# Designing a minibinder against a DUF4258 domain-containing protein

The target is a DUF4258 domain-containing protein from Gemmatimonadota.

Target sequence: MCRVWVPGKPPGHQAKARSCSNIERSAPAGSWIVERPGRDRRVVHVRVVDERRPGVVVRMRVYELRDGKLIREG

Starting binder sequence: EEEESEEEEEEEFEEAKRIYRSFIEIGGLDDGDDDALLDALGEFIQFRENGVSLKKFKKGIKKIIKKYSDEYPELDEVKKYL

Co-folded model of the target and the binder:
């Protein structure tokens, strides 16, 4: 399951989780695609969408869920 | 100048981290409903990565608490850290 998160929108206006298939097509420029992977529930993967190009992922970050620590950035 | 910015950011970061951790610990790590946890993480990441102020981060957490406290009344305890 993946969620498109739009920075600046209130939590009540954020999209619900959905299938990760083709989720890039729903991701506005400057948004994040947030995933809690099933094989490691302690981390969250955040794919960062380009500020100008919708659906174009330009960075991936891995956070530890419990303390929000950035573990890896690619 | 960079050291001053890092020290101020470190203090605000530790406060925001404490608030975030309290949300995660109080709210639990349930397999069935990730939405509240991911909302809190999203607010924390905005604080860290997009330069969102500590004040705006706290407002976001309050809104999340309000959104989910009917289902998870224990989240009201997070307010003690705000």
């Amino acid at each position: 399951m993946c969620r498109v998160w739009v920075p600046g929108k209130p939590p009540g206006h954020q999209a619900k989780a959905r299938s990760c298939s083709n989720i890039e097509r729903s991701a506005p420029a400057g948004s994040w695609i947030v995933e809690r992977p099933g094989r490691d529930r302690r981390v969250v993967h955040v794919r960062v969408v380009d500020e100008r190009r919708p659906g174009v992922v330009v960075r991936m970050r891995v956070y530890e869920l419990r303390d929000g620590k950035l573990i890896r950035e690619g | 100048e960079e050291e001053e910015s890092e020290e101020e950011e470190e203090e605000e970061f530790e406060e925001a981290k404490r608030i975030y951790r309290s949300f995660i610990e109080i709210g639990g790590l349930d397999d069935g409903d990730d939405d509240a946890l991911l909302d809190a993480l999203g607010e924390f990441i905005q604080f860290r990565e997009n330069g969102v102020s500590l004040k705006k981060f706290k407002k976001g957490i309050k809104k999340i608490i309000k959104k989910y406290s009917d289902e998870y009344p224990e989240l009201d305890e997070v307010k003690k850290y705000l």

The structures and the binding outcomes discussed here are all computational predictions; none of them has been measured in the laboratory.

## Round 1: G42L + Q46E

This pair of substitutions is predicted to be beneficial, so both are carried forward into the parent sequence. Position 42 lies on the binder's helix 2, where Gly42 makes little contact with the target's Trp5 and Trp32. Leu42 rests against both tryptophans and also reaches the target's Val34. One helical turn on, Glu46 keeps what Gln46 had: a hydrogen bond to the target's Trp5, a side-chain hydrogen bond to the backbone of Gly8, and contact with Pro7 and Trp32. In the new model, binder Asp34 loses its salt bridges with the target's Arg36 and Arg41. A likely reason for the gain is that leucine supplies the apolar surface this aromatic patch lacked, though the pair was not separated.

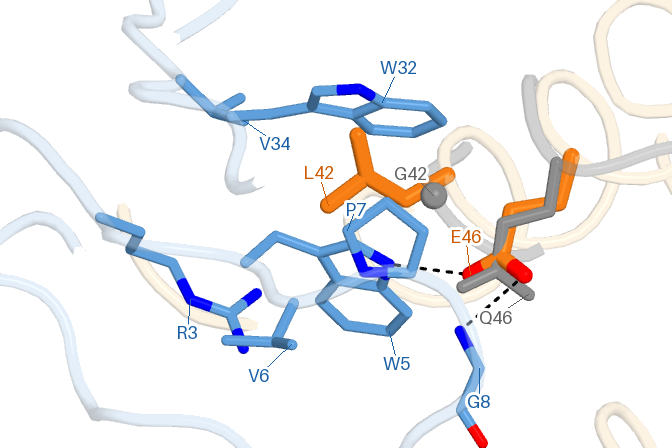
Close-up of G42L + Q46E near the target's Trp5, Gly8, Trp32 and Val34, with the old side chains in gray, the new ones in orange and the target's residues in blue. The close-ups each come from a single predicted structure, whose polar contacts are dashed; the text follows the consensus of the predictions, so the two can differ.

## Round 2: R21Y + L38W

The predicted effect is negative, and the parent sequence stays as it was. On helix 1, binder Arg21 hydrogen-bonds to the backbone of the target's Arg66, although the two like charges sit close together. Tyr21 gives up that bond and touches the target's Asp67 instead. On helix 2, Leu38 nestles among the target's Val34, Arg36 and Val44; Trp38 gains Arg3 but loses Val44. The larger ring may suit this spot less well than leucine, but this round alone cannot say which substitution does the harm.

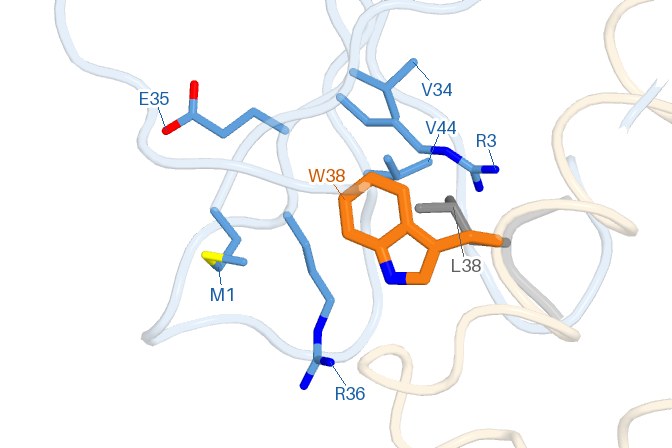
Close-up of L38W, with the target's Arg3, Val34, Arg36 and Val44 among the residues drawn.

## Round 3: D34E + I64R

Predicted affinity falls sharply, and neither substitution is kept. In the parent model, binder Asp34 forms a salt bridge with the target's Arg3; Glu34 pairs with Arg41 instead and lies along Arg36. On helix 3, Ile64 sits against the target's Pro11, and Arg64 touches both Pro11 and Trp5. Elsewhere, binder Asp39 and Glu43 lose contact with Trp5, and Lys67 loses its hydrogen bond to the backbone of Pro11. Negative charge is preserved at 34, so one plausible contributor is the charged arginine that replaces an apolar side chain at 64.

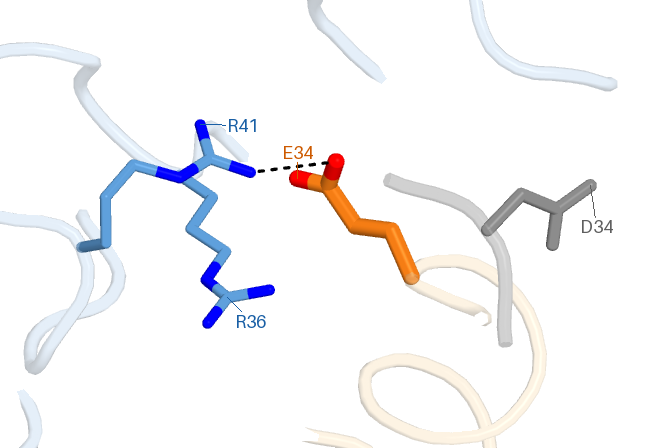
Close-up of D34E, with the old binder laid onto the new pose and the target's Arg36 and Arg41 drawn.

## Round 4: I24R + K67Y

These substitutions are predicted to be deleterious, and the parent sequence is unchanged. Binder Ile24, on helix 1, lies against the target's Arg66. Arg24 stays there and adds a hydrogen bond to that residue's backbone, but it also brings a second positive charge close to the first. On helix 3, Lys67 touches Pro11 and hydrogen-bonds to its backbone, despite sitting near the target's Arg3. Tyr67 keeps neither interaction and rests on Gly12. Charge repulsion at 24 and the lost hydrogen bond at 67 could both contribute.

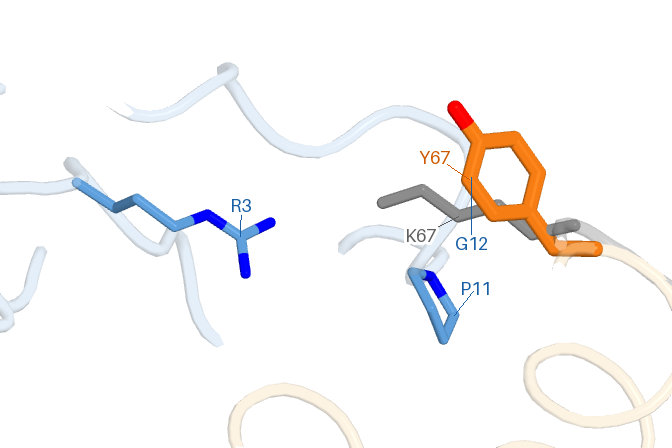
Close-up of K67Y, with the target's Arg3, Pro11 and Gly12 drawn.

## Round 5: E43V + E46F

The pair is predicted to be neutral, and the parent sequence is retained. At 43, on helix 2, glutamate and valine both lie against the target's Trp5. The change at 46 is more drastic: Phe46 loses the hydrogen bonds to Trp5 and to the backbone of Gly8, along with the contact to Trp32, while still touching Pro7 and Gly8. Farther off, binder Ile24 and Leu29 now meet the target's Leu65, and the backbone of Leu29 hydrogen-bonds to Arg36. The added apolar contact may roughly offset the lost polar bonds.

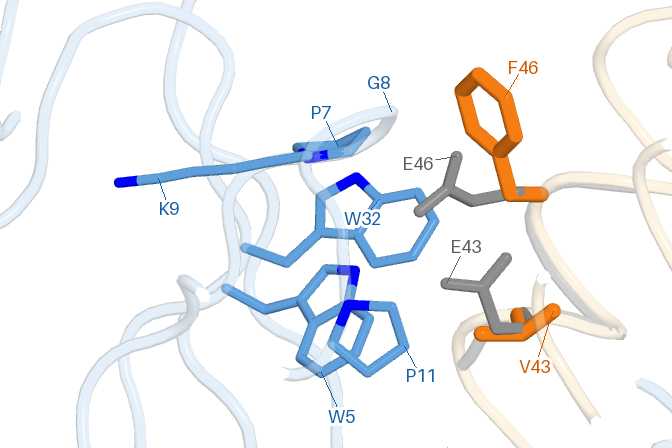
Close-up of E43V + E46F, with the target's Trp5, Pro7, Gly8 and Trp32 among the residues drawn.

## Round 6: R21Y + I45V

Predicted affinity is essentially unchanged, so the parent sequence stands. Tyr21 again trades the hydrogen bond to the backbone of the target's Arg66 for contact with Asp67. On helix 2, Val45 sits against the target's Trp32 and Tyr63 just as Ile45 does. Both are apolar, which probably explains why the shorter side chain is accepted. The result also suggests that R21Y need not be costly, which casts more suspicion on L38W in round 2.

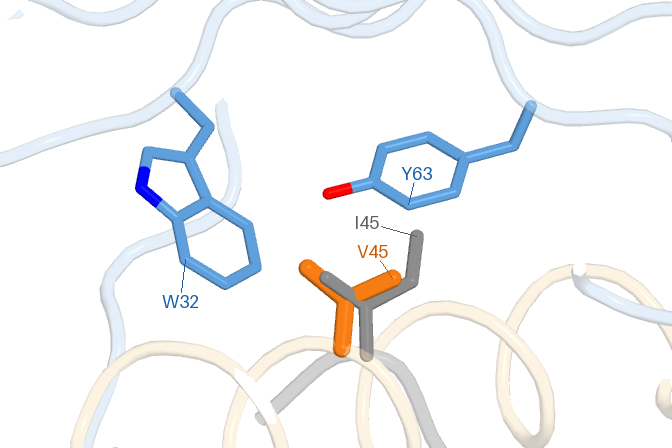
Close-up of I45V, with the target's Trp32 and Tyr63 drawn.

## Round 7: L38W + G60Y

The combination is predicted to be damaging and is not adopted. Trp38 once more loses the target's Val44, this time touching Arg3, Val34, Glu35 and Arg36. On helix 3, Gly60 hardly meets the target, whereas Tyr60 covers Pro10 and Pro11. The model therefore gains contacts while predicted affinity drops, a reminder that more contact is not automatically better. Tryptophan at 38 has now appeared in two unfavorable pairs, consistent with a preference for leucine there.

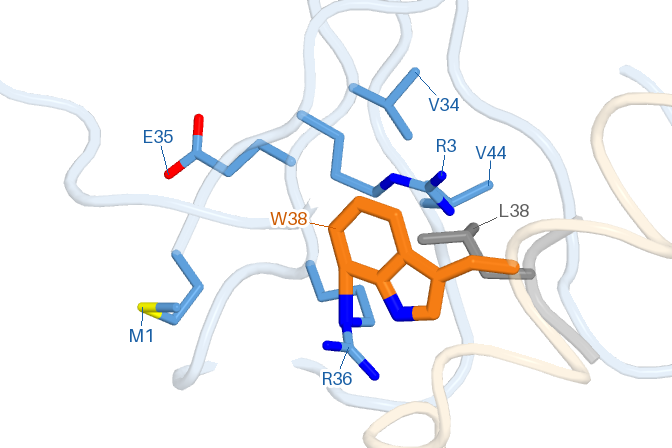
Close-up of L38W, with the target's Arg3, Val34, Glu35, Arg36 and Val44 among the residues drawn.

## Round 8: I24Y + I64Y

Predicted affinity is lower, and the parent sequence remains in place. Tyr24 keeps the contact with the target's Arg66 and adds Leu65; Tyr64 still rests on Pro11, as Ile64 does. The losses lie elsewhere: binder Asp39 and Glu43 come away from Trp5, and Lys67 no longer hydrogen-bonds to the backbone of Pro11. The bulkier tyrosines may disturb these neighbors, but the contacts do not show which one matters.

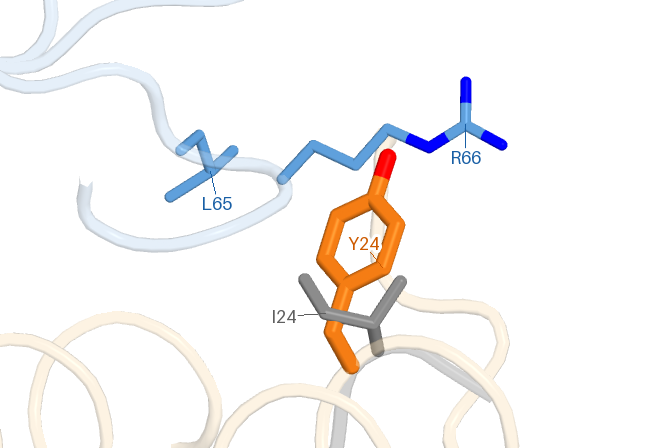
Close-up of I24Y, with the target's Leu65 and Arg66 drawn.

## Round 9: L42Q + E46Q

The predicted effect is negative, and both substitutions are dropped. Gln42 touches the target's Trp5 but loses Trp32 and Val34. Gln46 retains both of glutamate's hydrogen bonds, to Trp5 and to the backbone of Gly8, while losing Pro7. Binder Asp39 and Glu43 also lose Trp5, despite new contacts from Tyr20 to Gly68 and from Ile24 to Leu65. A polar side chain at 42 is probably a poorer match for this largely apolar patch.

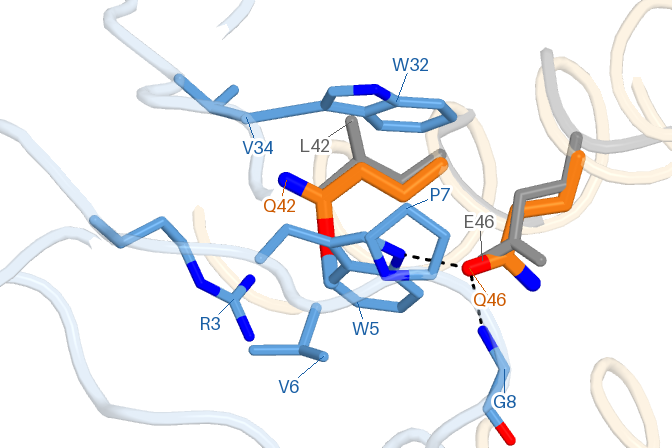
Close-up of L42Q + E46Q, with the target's Trp5, Pro7, Gly8, Trp32 and Val34 among the residues drawn.

## Round 10: L41K + E49Q

This round is predicted to be strongly deleterious, and the parent sequence is kept. Binder Leu41, on helix 2, lies against the target's Val44; Lys41 leaves it for Leu65. Gln49 looks reasonable by itself, touching Arg61 and hydrogen-bonding to Tyr63, where Glu49 makes little contact in this parent model. Meanwhile, binder Leu37, Leu38 and Asp39 lose their contacts with Leu65, Val44 and Trp5. Placing a charged lysine where an apolar side chain met valine is a likely part of the problem.

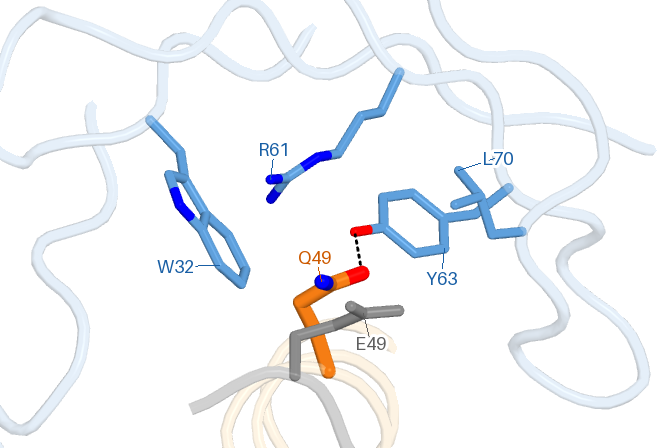
Close-up of E49Q, with the target's Trp32, Arg61, Tyr63 and Leu70 drawn.

## Round 11: E43D + E49L

Together these substitutions are predicted to be disadvantageous, and neither is kept. Asp43, one carbon shorter than glutamate, hardly reaches the target's Trp5. Leu49 rests against Tyr63 but carries no charge to offer the nearby Arg61. Binder Lys63 also loses Pro11. Reduced reach at 43 and missing charge at 49 are both plausible causes, and the pair does not separate them.

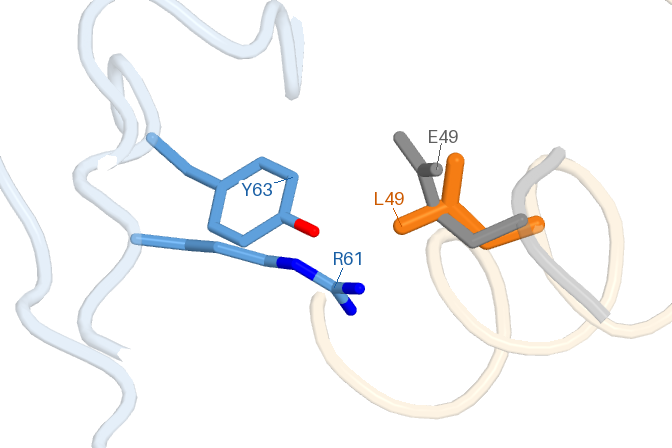
Close-up of E49L, with the target's Arg61 and Tyr63 drawn.

## Round 12: E9R + E43Y

Predicted affinity rises, and both substitutions join the parent sequence. Position 9, on helix 1, has no lasting contact with the target before or after. At 43, Tyr43 keeps glutamate's contact with Trp5 and extends to Pro11. Binder Lys67 shifts its hydrogen bond from the backbone of Pro11 to that of Gln14, while Leu38 loses Val44 and Lys63 loses Pro11. An aromatic ring suits a surface of tryptophan and proline, so E43Y offers the more visible explanation, though E9R cannot be ruled out.

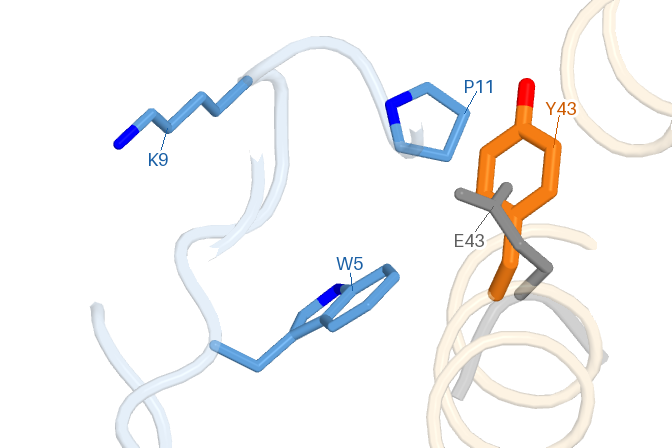
Close-up of E43Y, with the target's Trp5, Lys9 and Pro11 drawn.

## Round 13: R48Y + I64W

The predicted effect is strongly negative, leaving the parent sequence as it was. Binder Arg48, on helix 2, hydrogen-bonds to the backbone of the target's Gly68; Tyr48 finds no stable partner. Trp64 stays on Pro11, as Ile64 did. Hydrogen bonds from binder Arg21 to the backbone of Arg66 and from Lys67 to that of Gln14 also vanish. Losing arginine's polar anchor at 48 probably hurts, but the share due to tryptophan is unknown.

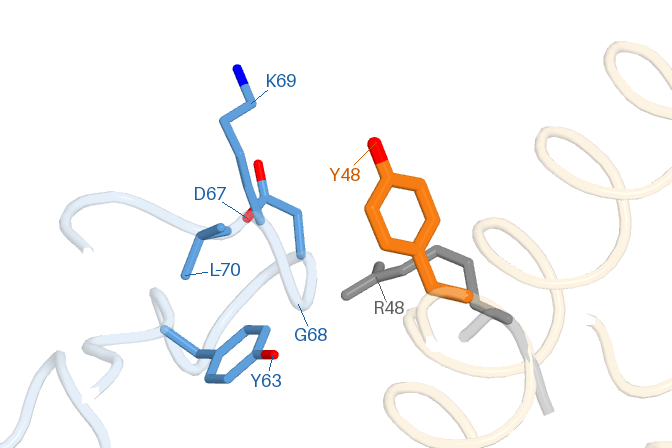
Close-up of R48Y, with the target's Tyr63, Asp67 and Gly68 among the residues drawn.

## Round 14: L42K + E49D

The pair is predicted to be highly damaging and goes no further. Lys42 touches the target's Trp5 and Trp32 but abandons Val34. In the current parent model, Glu49 forms a salt bridge with Arg61 and a hydrogen bond with Tyr63; Asp49 makes neither. Binder Arg21 also loses its hydrogen bond to the backbone of Arg66. Aspartate has the right charge but a shorter side chain, so reach may matter at 49, while lysine puts a charge into an apolar patch.

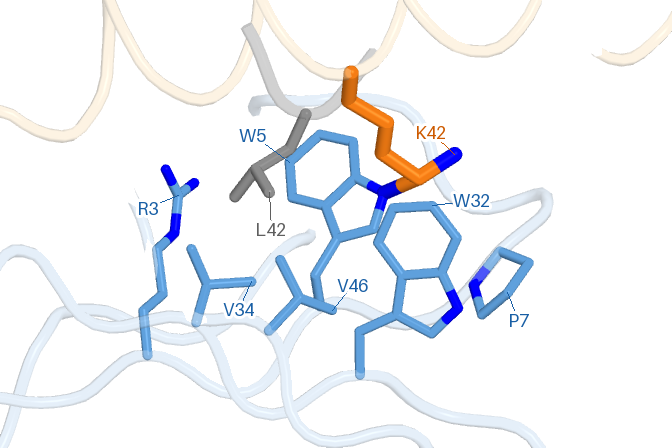
Close-up of L42K, with the target's Arg3, Trp5, Trp32 and Val34 among the residues drawn.

## Round 15: E2I + K55R

These substitutions are predicted to be advantageous, and both enter the parent sequence. Position 2 is on helix 1 and position 55 on helix 3, and neither touches the target before or after the change. The interface contacts therefore give no explanation for the gain.

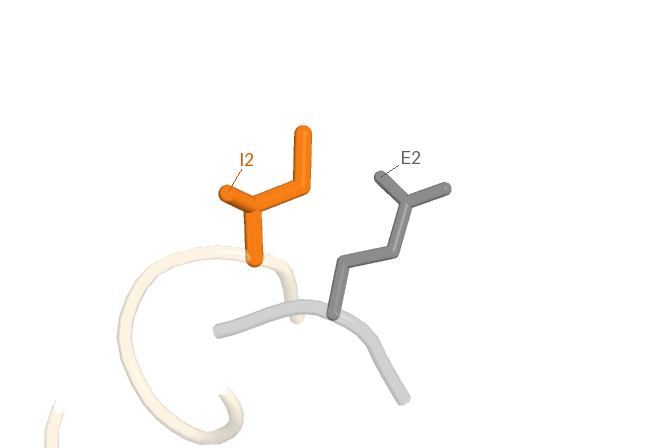
Close-up of E2I, where no target residue is close enough to be drawn.

## Round 16: D39S + K63E

The pair is predicted to be tolerated, with no clear change in affinity, so the parent sequence is final. Binder Asp39, on helix 2, forms a salt bridge with the target's Arg3 and touches Trp5. Ser39 keeps Trp5 and replaces the salt bridge with a hydrogen bond. On helix 3, Glu63 hydrogen-bonds to the backbone of Gly12, which Lys63 hardly meets. New polar contacts, including a salt bridge from binder Asp31 to Arg41, may compensate for the lost charge at 39.

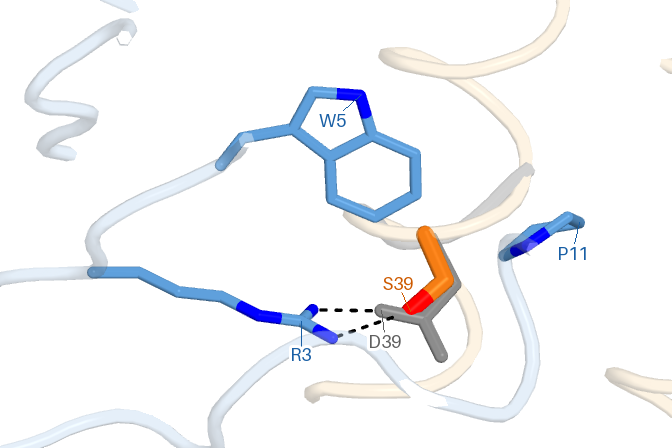
Close-up of D39S, with the target's Arg3, Trp5 and Pro11 drawn.

## The final design

The best design is the parent sequence after round 15. It carries E2I, E9R, G42L, E43Y, Q46E and K55R, and its predicted affinity is far higher than that of the starting design.

Final binder sequence: EIEESEEEREEEFEEAKRIYRSFIEIGGLDDGDDDALLDALLYFIEFRENGVSLRKFKKGIKKIIKKYSDEYPELDEVKKYL

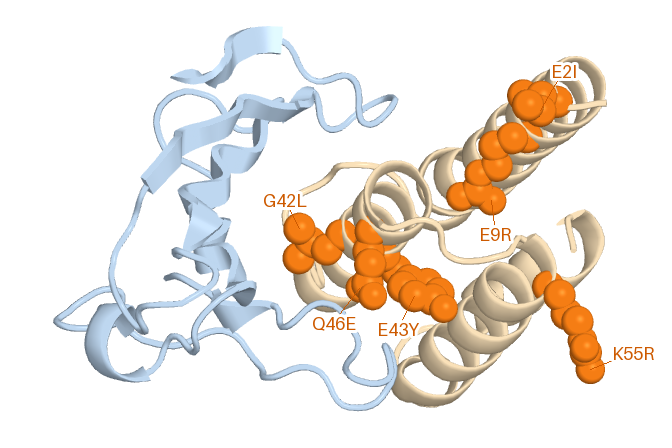
The whole final complex, with the target in pale blue, the binder in pale orange and the side chains that differ from the start shown as orange spheres.

## What this target wants from a binder

The predictions favor a helix 2 that presents an apolar face with polar anchors around it. Position 42 sits at the center, against the target's Trp5, Trp32 and Val34. Leucine arrives there in a favorable pair, while glutamine and lysine both appear in unfavorable ones. Leucine also looks preferable at 41 and 38, near Val44 and Val34, and position 45 seems to accept either isoleucine or valine. At 43, tyrosine can cover Trp5 and Pro11; valine appears tolerable, and aspartate looks too short.

Around this face, charge and reach both seem to matter. Glutamate is the safest choice at 49, facing Arg61 and Tyr63, since glutamine, leucine and aspartate all occur in losing pairs. Arginine at 48 is worth keeping for the backbone of Gly68. Glutamate at 46 serves well, though its advantage over glutamine is never isolated and phenylalanine appears in a neutral pair. Acidic residues at 34 and 39 suit the target's arginines, with serine apparently acceptable at 39.

On the outer helices, isoleucine at 24 and 64 and lysine at 67 are best left alone, as every replacement tried there falls in an unfavorable pair. Arginine at 21 looks more replaceable. The main things to avoid are charged or polar side chains in the apolar center, extra positive charge near the target's arginines, and the assumption that a larger side chain or an added contact must help. Nearly all these lessons come from paired substitutions, so they are best treated as hypotheses to test one change at a time.